Client: The target is a bacterial LAGLIDADG homing endonuclease domain-containing protein.

Its sequence: MVKMCSVRKISRKGLKSTEVGYFLAGFVEGEGSFNVSLHRKDDYKLGWQVVLSFNVSQKDRTILDMLKDKLKCGIIKTRRRDDLHSFDVTKAADIVEKVIPYFSKYPVMSRSKVVNFEIFCSIAELV

The starting minibinder: DREAKRRLIEFILEFAREQGAPEQARNLQAILDGFDGMSDDEVERAFQAALFETISVLRMIKARQ

This is the structural model for those sequences.
Amino acid sequence: MVKMCSVRKISRKGLKSTEVGYFLAGFVEGEGSFNVSLHRKDDYKLGWQVVLSFNVSQKDRTILDMLKDKLKCGIIKTRRRDDLHSFDVTKAADIVEKVIPYFSKYPVMSRSKVVNFEIFCSIAELV
Amino acid sequence: DREAKRRLIEFILEFAREQGAPEQARNLQAILDGFDGMSDDEVERAFQAALFETISVLRMIKARQ
């Protein structure tokens, strides 16, 4: 707080793509979810749809906009009652081609999140 | 939410049964039979175990093709 928080412009141009990647992985470690769900869908070949999604929620859009920019996919929704923003990726192609490769390169670290991501990836390979 | 997790495990069990995966269905049923007695930590581990059973069923389906 003592440092020049409002007097000098803070430049983000000095951050490398890899530095942003590890920053976003750390943020996703705390605030993100790699989700698996199953829905009964009679018009699917097996009668079931396996749904993969990636979600991050935050009151401030700044990091969500960064995620969307770096992943080149996803949508940002806003919950009306308290302006909570949500970045959501639900298209299977985007999960497989964008989300998974990004967080394989810039991984989450806690044991629970690593297991969750590995399950997420395994299911993505099988569907 | 533990009820959402229970519902998903129930869907996975139904899926496993319909796909002819009796070992996976047995494991999923055992999870559900003990579910009400689980702590929150146990629910989280059981949920991850149920998702591993989903991987096993999907692998079985893929091997049939």

Consultant: Every structure and outcome we discuss is a computed prediction, plausible but unverified by measurement.

Client: If we swap binder Ile55 to Arg, do we lose affinity?

Consultant: Yes, predicted affinity falls. Ile55, on the binder's third helix, nestles among Ile119, Ser122, Ile123 and Leu126 of a target helix. The Arg variant cannot be placed reliably, so its contacts are unknown, but a long, charged side chain probably suits this largely greasy patch poorly. We keep Ile55.

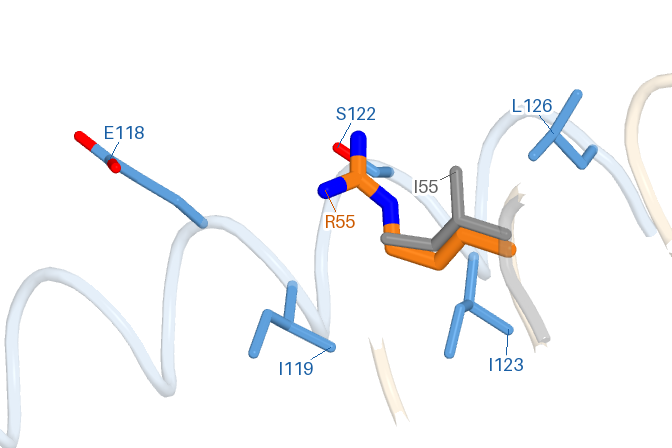
Ile55 to Arg, overlaid on the earlier pose, with the old side chain gray, the new one orange, and target Glu118, Ile119, Ser122, Ile123 and Leu126 blue. Here and below, any dashes link polar atoms that lie close in one sampled model; some don't hold up in repeat predictions, and the text doesn't count them.

Client: Estimate whether binder Glu18 to Asp improves, impairs, or maintains binding.

Consultant: It likely maintains it. Glu18, on the first helix, forms a salt bridge with target Arg40 and a hydrogen bond to target Trp48. The shorter Asp retains only the hydrogen bond, and binder Leu8 loses touch with target Leu38. Neither loss seems costly, but the starting design stays.

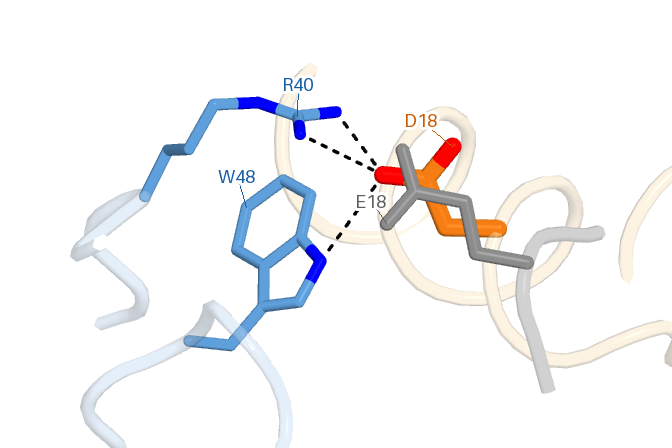
Glu18 to Asp, beside target Arg40 and Trp48.

Client: Is the Phe11 to Asn variant predicted to be the better binder here?

Consultant: Yes, predicted far better. Phe11, on the binder's first helix, rests against target Trp48. Asn preserves that contact and adds a hydrogen bond to the backbone of target Leu38. Binder Glu18 also settles against target Trp48, and binder Leu58 against target Ile123. The small amide plausibly satisfies a backbone group that a phenyl ring cannot. This becomes the best design so far.

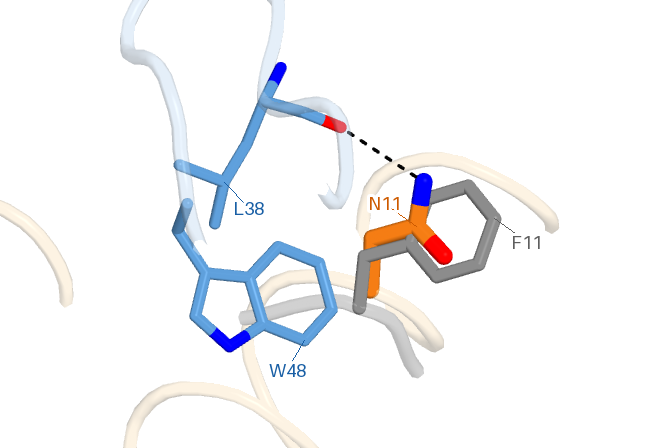
Phe11 to Asn, with target Leu38 and Trp48.

Client: With Asn11 in place, is the Glu18 to Asp variant worse at binding than the best design so far?

Consultant: No, it is predicted to be equivalent. Here Asp holds both the salt bridge to target Arg40 and the hydrogen bond to target Trp48. It no longer lies against that ring, while binder Gln19 gains a hydrogen bond to the backbone of target Leu46. These changes may offset each other, and Glu18 stays.

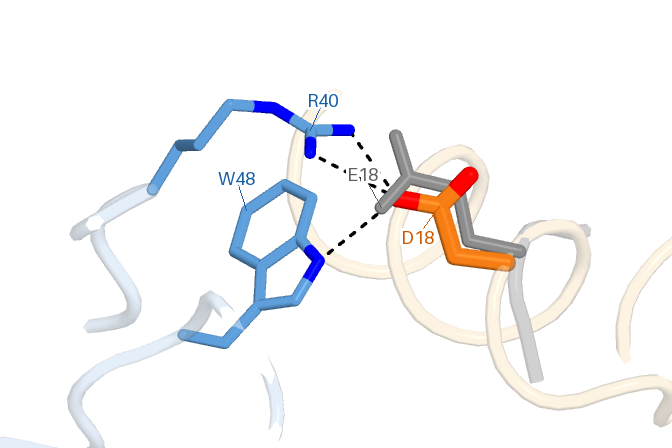
Glu18 to Asp in the Asn11 design, near target Arg40 and Trp48.

Client: If we swap binder Ile55 to Val, does affinity drop?

Consultant: No, it is expected to hold. Val, one carbon smaller, still meets target Ser122 and Ile123, although both it and binder Gln48 lose contact with target Ile119. Binder Thr54 picks up target Ile123. Unlike Arg, Val keeps the position hydrophobic, which may be why it is tolerated. We stay with Ile55.

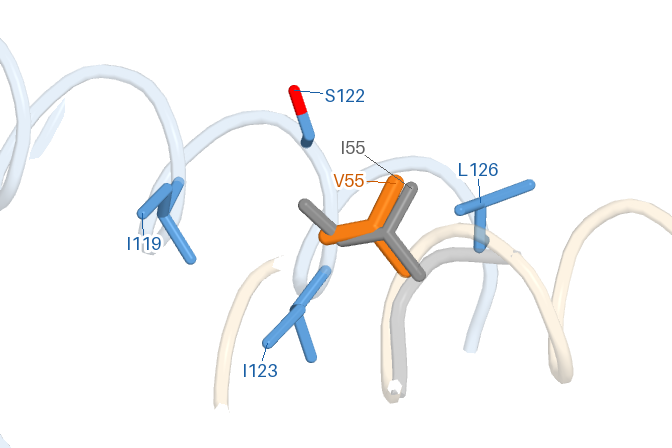
Ile55 to Val, facing target Ile119, Ser122, Ile123 and Leu126.

Client: Would you expect binder Leu8 to Val to improve, impair, or maintain binding?

Consultant: Most likely maintain it. Leu8, on the first helix, lies across Ser37 and Leu38 of a target strand, while the shorter Val reaches only Ser37. The lost contact appears dispensable, perhaps because binder Ile12 and Phe15 also cover target Leu38. The swap is not carried forward.

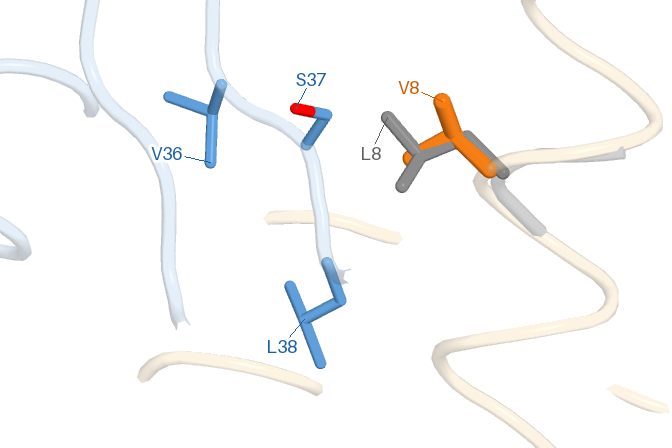
Leu8 to Val, alongside target Val36, Ser37 and Leu38.

Client: Is the Phe47 to Met variant predicted to bind better?

Consultant: Yes, predicted better. Neither side chain at this position on the binder's third helix makes lasting contact with the target. Next door, however, binder Gln48 gains hydrogen bonds to target Ser112 and Asn116, while binder Leu58 loses target Ile123. The benefit is probably indirect, with flexible Met perhaps letting its neighbor sit more favorably. The best design so far now carries Asn11 and Met47.

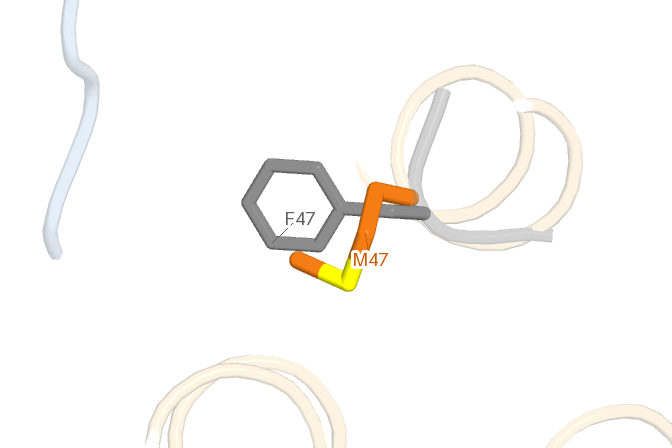
Phe47 to Met, with no target residue near enough to draw.

Client: Is the Asn11 to Glu variant a worse binder than the best design so far?

Consultant: No, its computed binding is equivalent. Glu still leans on target Trp48 but gives up the hydrogen bond to the backbone of target Leu38. Binder Gln19 gains one to the backbone of target Leu46, which may compensate. So the Leu38 bond may be only part of Asn's advantage over Phe, and shedding the bulky ring could matter too. Asn11 stays.

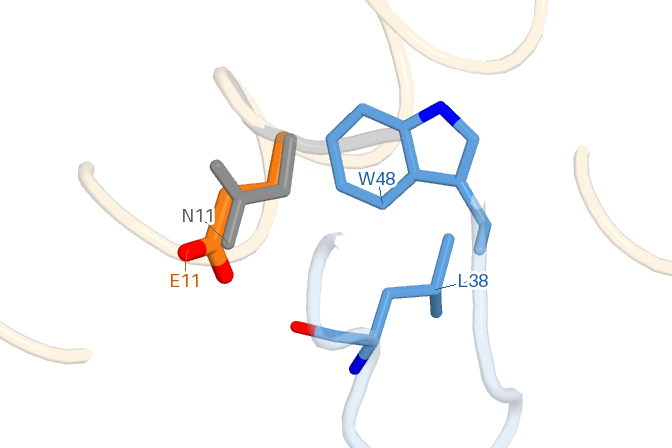
Asn11 to Glu, next to target Leu38 and Trp48.

Client: If we change binder Glu44 to Asp, do we lose affinity?

Consultant: No, modelled affinity is kept. Glu44, on the third helix, only grazes target Ser112 and Asn116, and Asp makes no persistent contact. Binder Leu58 regains target Ile123. There seems to be little to lose at this fringe position, and we keep Glu44.

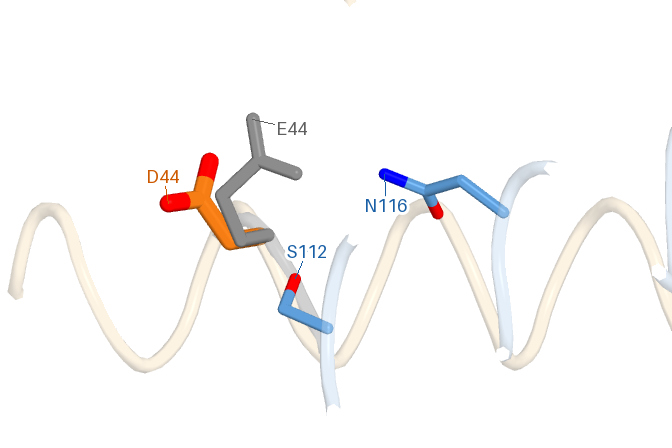
Glu44 to Asp, with target Ser112 and Asn116.

Client: Estimate whether binder Glu14 to Ala helps, harms, or preserves binding.

Consultant: It likely preserves it. Glu14, on the first helix, pairs with the positive charge of target Arg40 and touches target Trp48. Ala keeps only the Trp48 contact. The salt bridge may be expendable because binder Glu18 also pairs with that arginine. Glu14 remains.

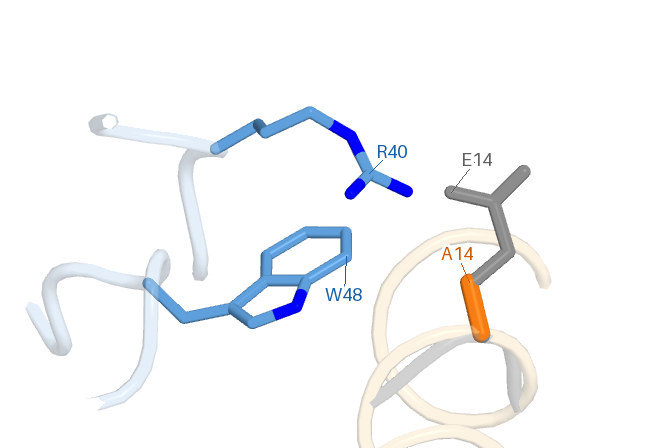
Glu14 to Ala, beside target Arg40 and Trp48.

Client: Is the Gln48 to Leu variant predicted to be the better binder?

Consultant: No, predicted worse. Binder Gln48, on the third helix, hydrogen bonds to target Asn116 and to both the side chain and backbone of target Ser112, while resting on target Val115 and Ile119. Leu touches Val115, Asn116 and Ile119, but its side chain cannot hydrogen bond. Elsewhere, binder Phe15 gains target Leu46, and binder Glu18 fits less closely against target Trp48. Losing the polar network is the likeliest cost, so we keep Gln48.

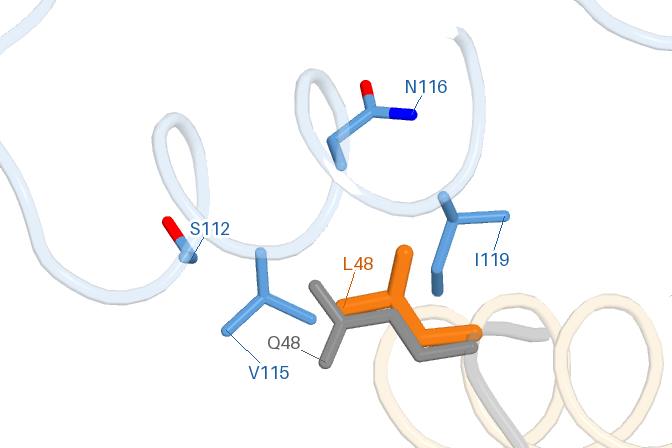
Gln48 to Leu, among target Ser112, Val115, Asn116 and Ile119.

Client: Does the Glu14 to Asp variant bind worse than the best design so far?

Consultant: No, the prediction is about the same. Despite its shorter reach, Asp retains the salt bridge with target Arg40 and the contact with target Trp48. Together with the Ala result, this suggests a forgiving binder position. Glu14 is left in place.

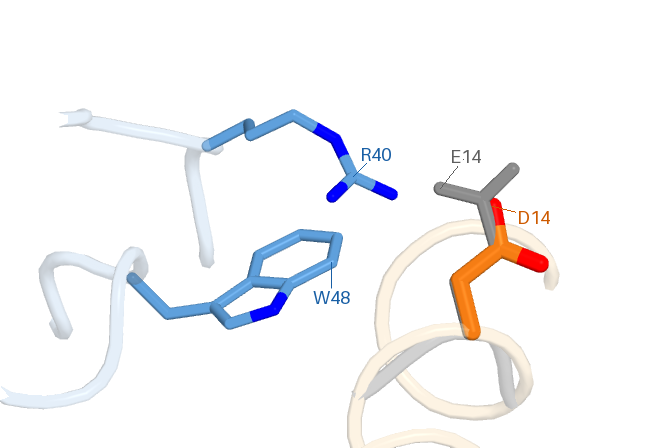
Glu14 to Asp, near target Arg40 and Trp48.

Client: If we swap binder Leu58 to Trp, do we give up affinity?

Consultant: Yes, affinity is predicted to fall. Leu58, on the third helix, sits against target Leu126 and Val127. Trp keeps both and reaches target Leu46 and Val50, and binder Lys62 gains target Leu126. The added contacts don't explain the decline, though the large ring may be awkward to accommodate. Leu58 stays.

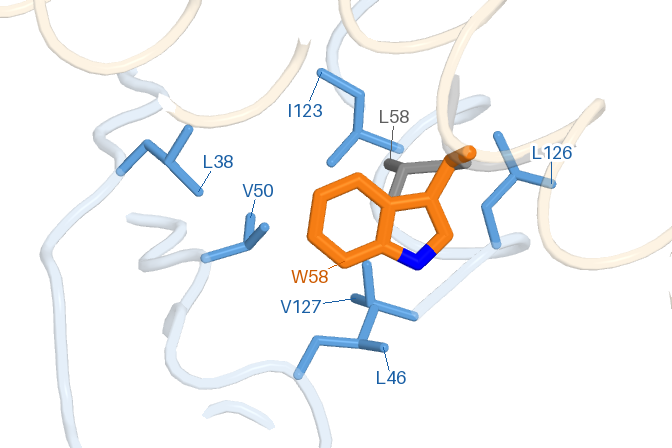
Leu58 to Trp, with target Leu38, Leu46, Val50, Ile123, Leu126 and Val127.

Client: What is your estimate for binder Asn11 to Tyr: is binding improved, impaired, or maintained?

Consultant: Likely impaired, and severely. Asn bonds to the backbone of target Leu38 and touches target Trp48, whereas no dependable bound arrangement emerges for Tyr. Since Phe and Tyr both fare much worse than Asn, while Glu is comparable, I infer that a bulky aromatic ring fits badly here, even with a hydroxyl attached. We keep Asn11.

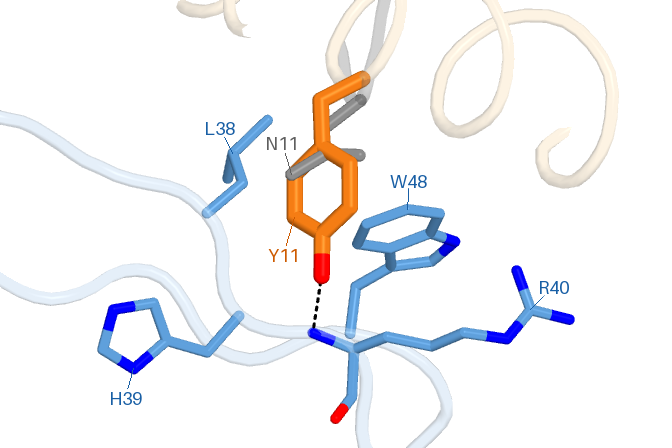
Asn11 to Tyr, by target Leu38, His39, Arg40 and Trp48.

Client: Is the Lys62 to Arg variant expected to be the stronger binder?

Consultant: No, predicted comparable. Lys62, near the end of the binder's third helix, just brushes target Glu125 and Leu126. Arg forms a salt bridge with Glu125, hydrogen bonds to its backbone and lies against Leu126. Binder Phe15 also gains target Leu46. Polar contacts at the rim compete with water, which may explain why they bring no clear benefit. Lys62 is retained.

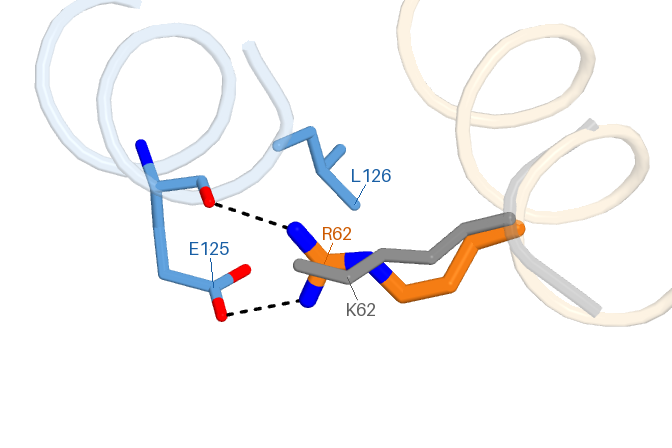
Lys62 to Arg, opposite target Glu125 and Leu126.

Client: With both Asn11 and Met47 present, is the Glu18 to Asp variant a worse binder than the best design so far?

Consultant: No, it is modelled as equivalent. Asp keeps the salt bridge to target Arg40 and the hydrogen bond to target Trp48, but loses Glu's snug fit against the ring. Binder Gln19 bonds to the backbone of target Leu46, and binder Leu58 regains target Ile123. Either acid seems to serve in every setting tried, and Glu18 stays.

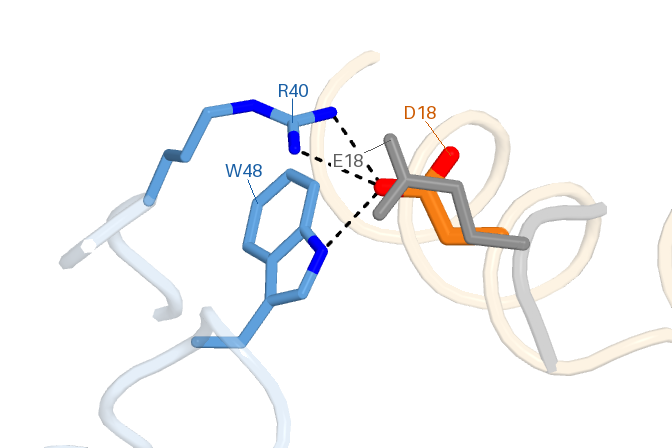
Glu18 to Asp in the Asn11 and Met47 design, with target Arg40 and Trp48.

Client: If we change binder Leu51 to Met, is affinity lost?

Consultant: No, predicted affinity holds. Leu51, on the third helix, spans Val36 on a target strand and Ile119 on a target helix. Met reaches both, and binder Leu58 gains target Ile123. A hydrophobic side chain of similar size apparently does the same job. We continue with Leu51.

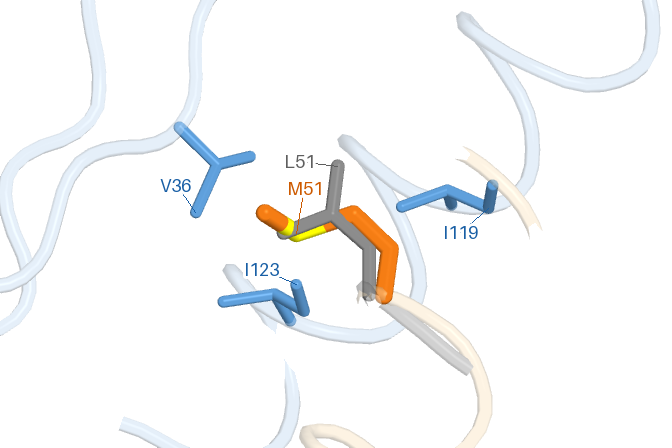
Leu51 to Met, near target Val36, Ile119 and Ile123.

Client: Estimate whether binder Leu51 to Asp improves, impairs, or maintains binding.

Consultant: It likely impairs it. Asp still touches target Ile119 but no longer reaches target Val36, and binder Ile12 comes away from target Leu38. Unlike Leu or Met, Asp is short and charged, so it probably fills the space poorly and pays a price for shedding water among nonpolar neighbors. Leu51 stays.

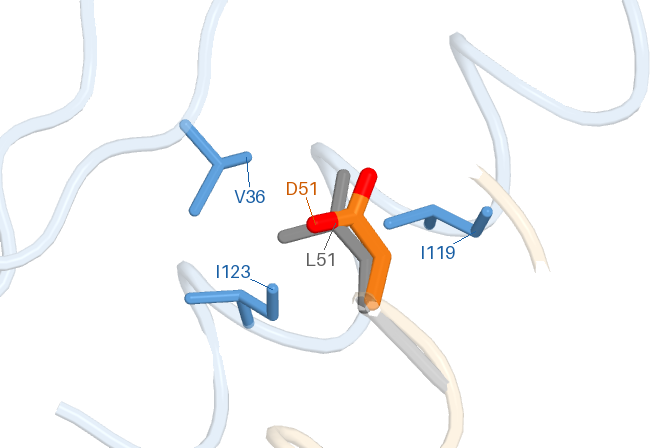
Leu51 to Asp, beside target Val36, Ile119 and Ile123.

Client: Which design comes out best overall?

Consultant: The one combining Phe11 to Asn with Phe47 to Met. It is predicted to bind far better than the start, and its interface is modelled with confidence.

Its sequence: DREAKRRLIENILEFAREQGAPEQARNLQAILDGFDGMSDDEVERAMQAALFETISVLRMIKARQ

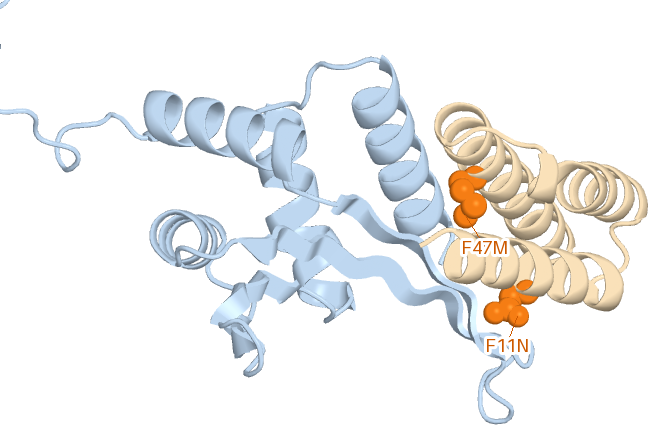
The whole final complex, with the target pale blue, the binder pale orange, and the changed side chains, Asn11 and Met47, as orange spheres.

Client: What does this target want from a binder?

Consultant: The predictions favor two helices with different jobs. The binder's first helix covers target Leu38 and Trp48, using hydrophobic Leu8, Ile12 and Phe15, and offers Glu14 and Glu18 to target Arg40. Either acid can be shortened individually, and position 14 even accepts Ala. Position 11 does best with a polar, nonaromatic side chain such as Asn or Glu.

On the binder's third helix, they favor Gln48 for hydrogen bonding to target Ser112 and Asn116, with Met rather than Phe beside it at 47. Binder positions 51, 55 and 58 call for moderately sized hydrophobic side chains against target Val36, Ile119, Ile123, Leu126 and Val127.

The swaps to avoid, by these predictions, are those that put an aromatic ring at binder position 11, a charge at 51 or 55, a purely hydrophobic residue at 48, or something as bulky as Trp at 58.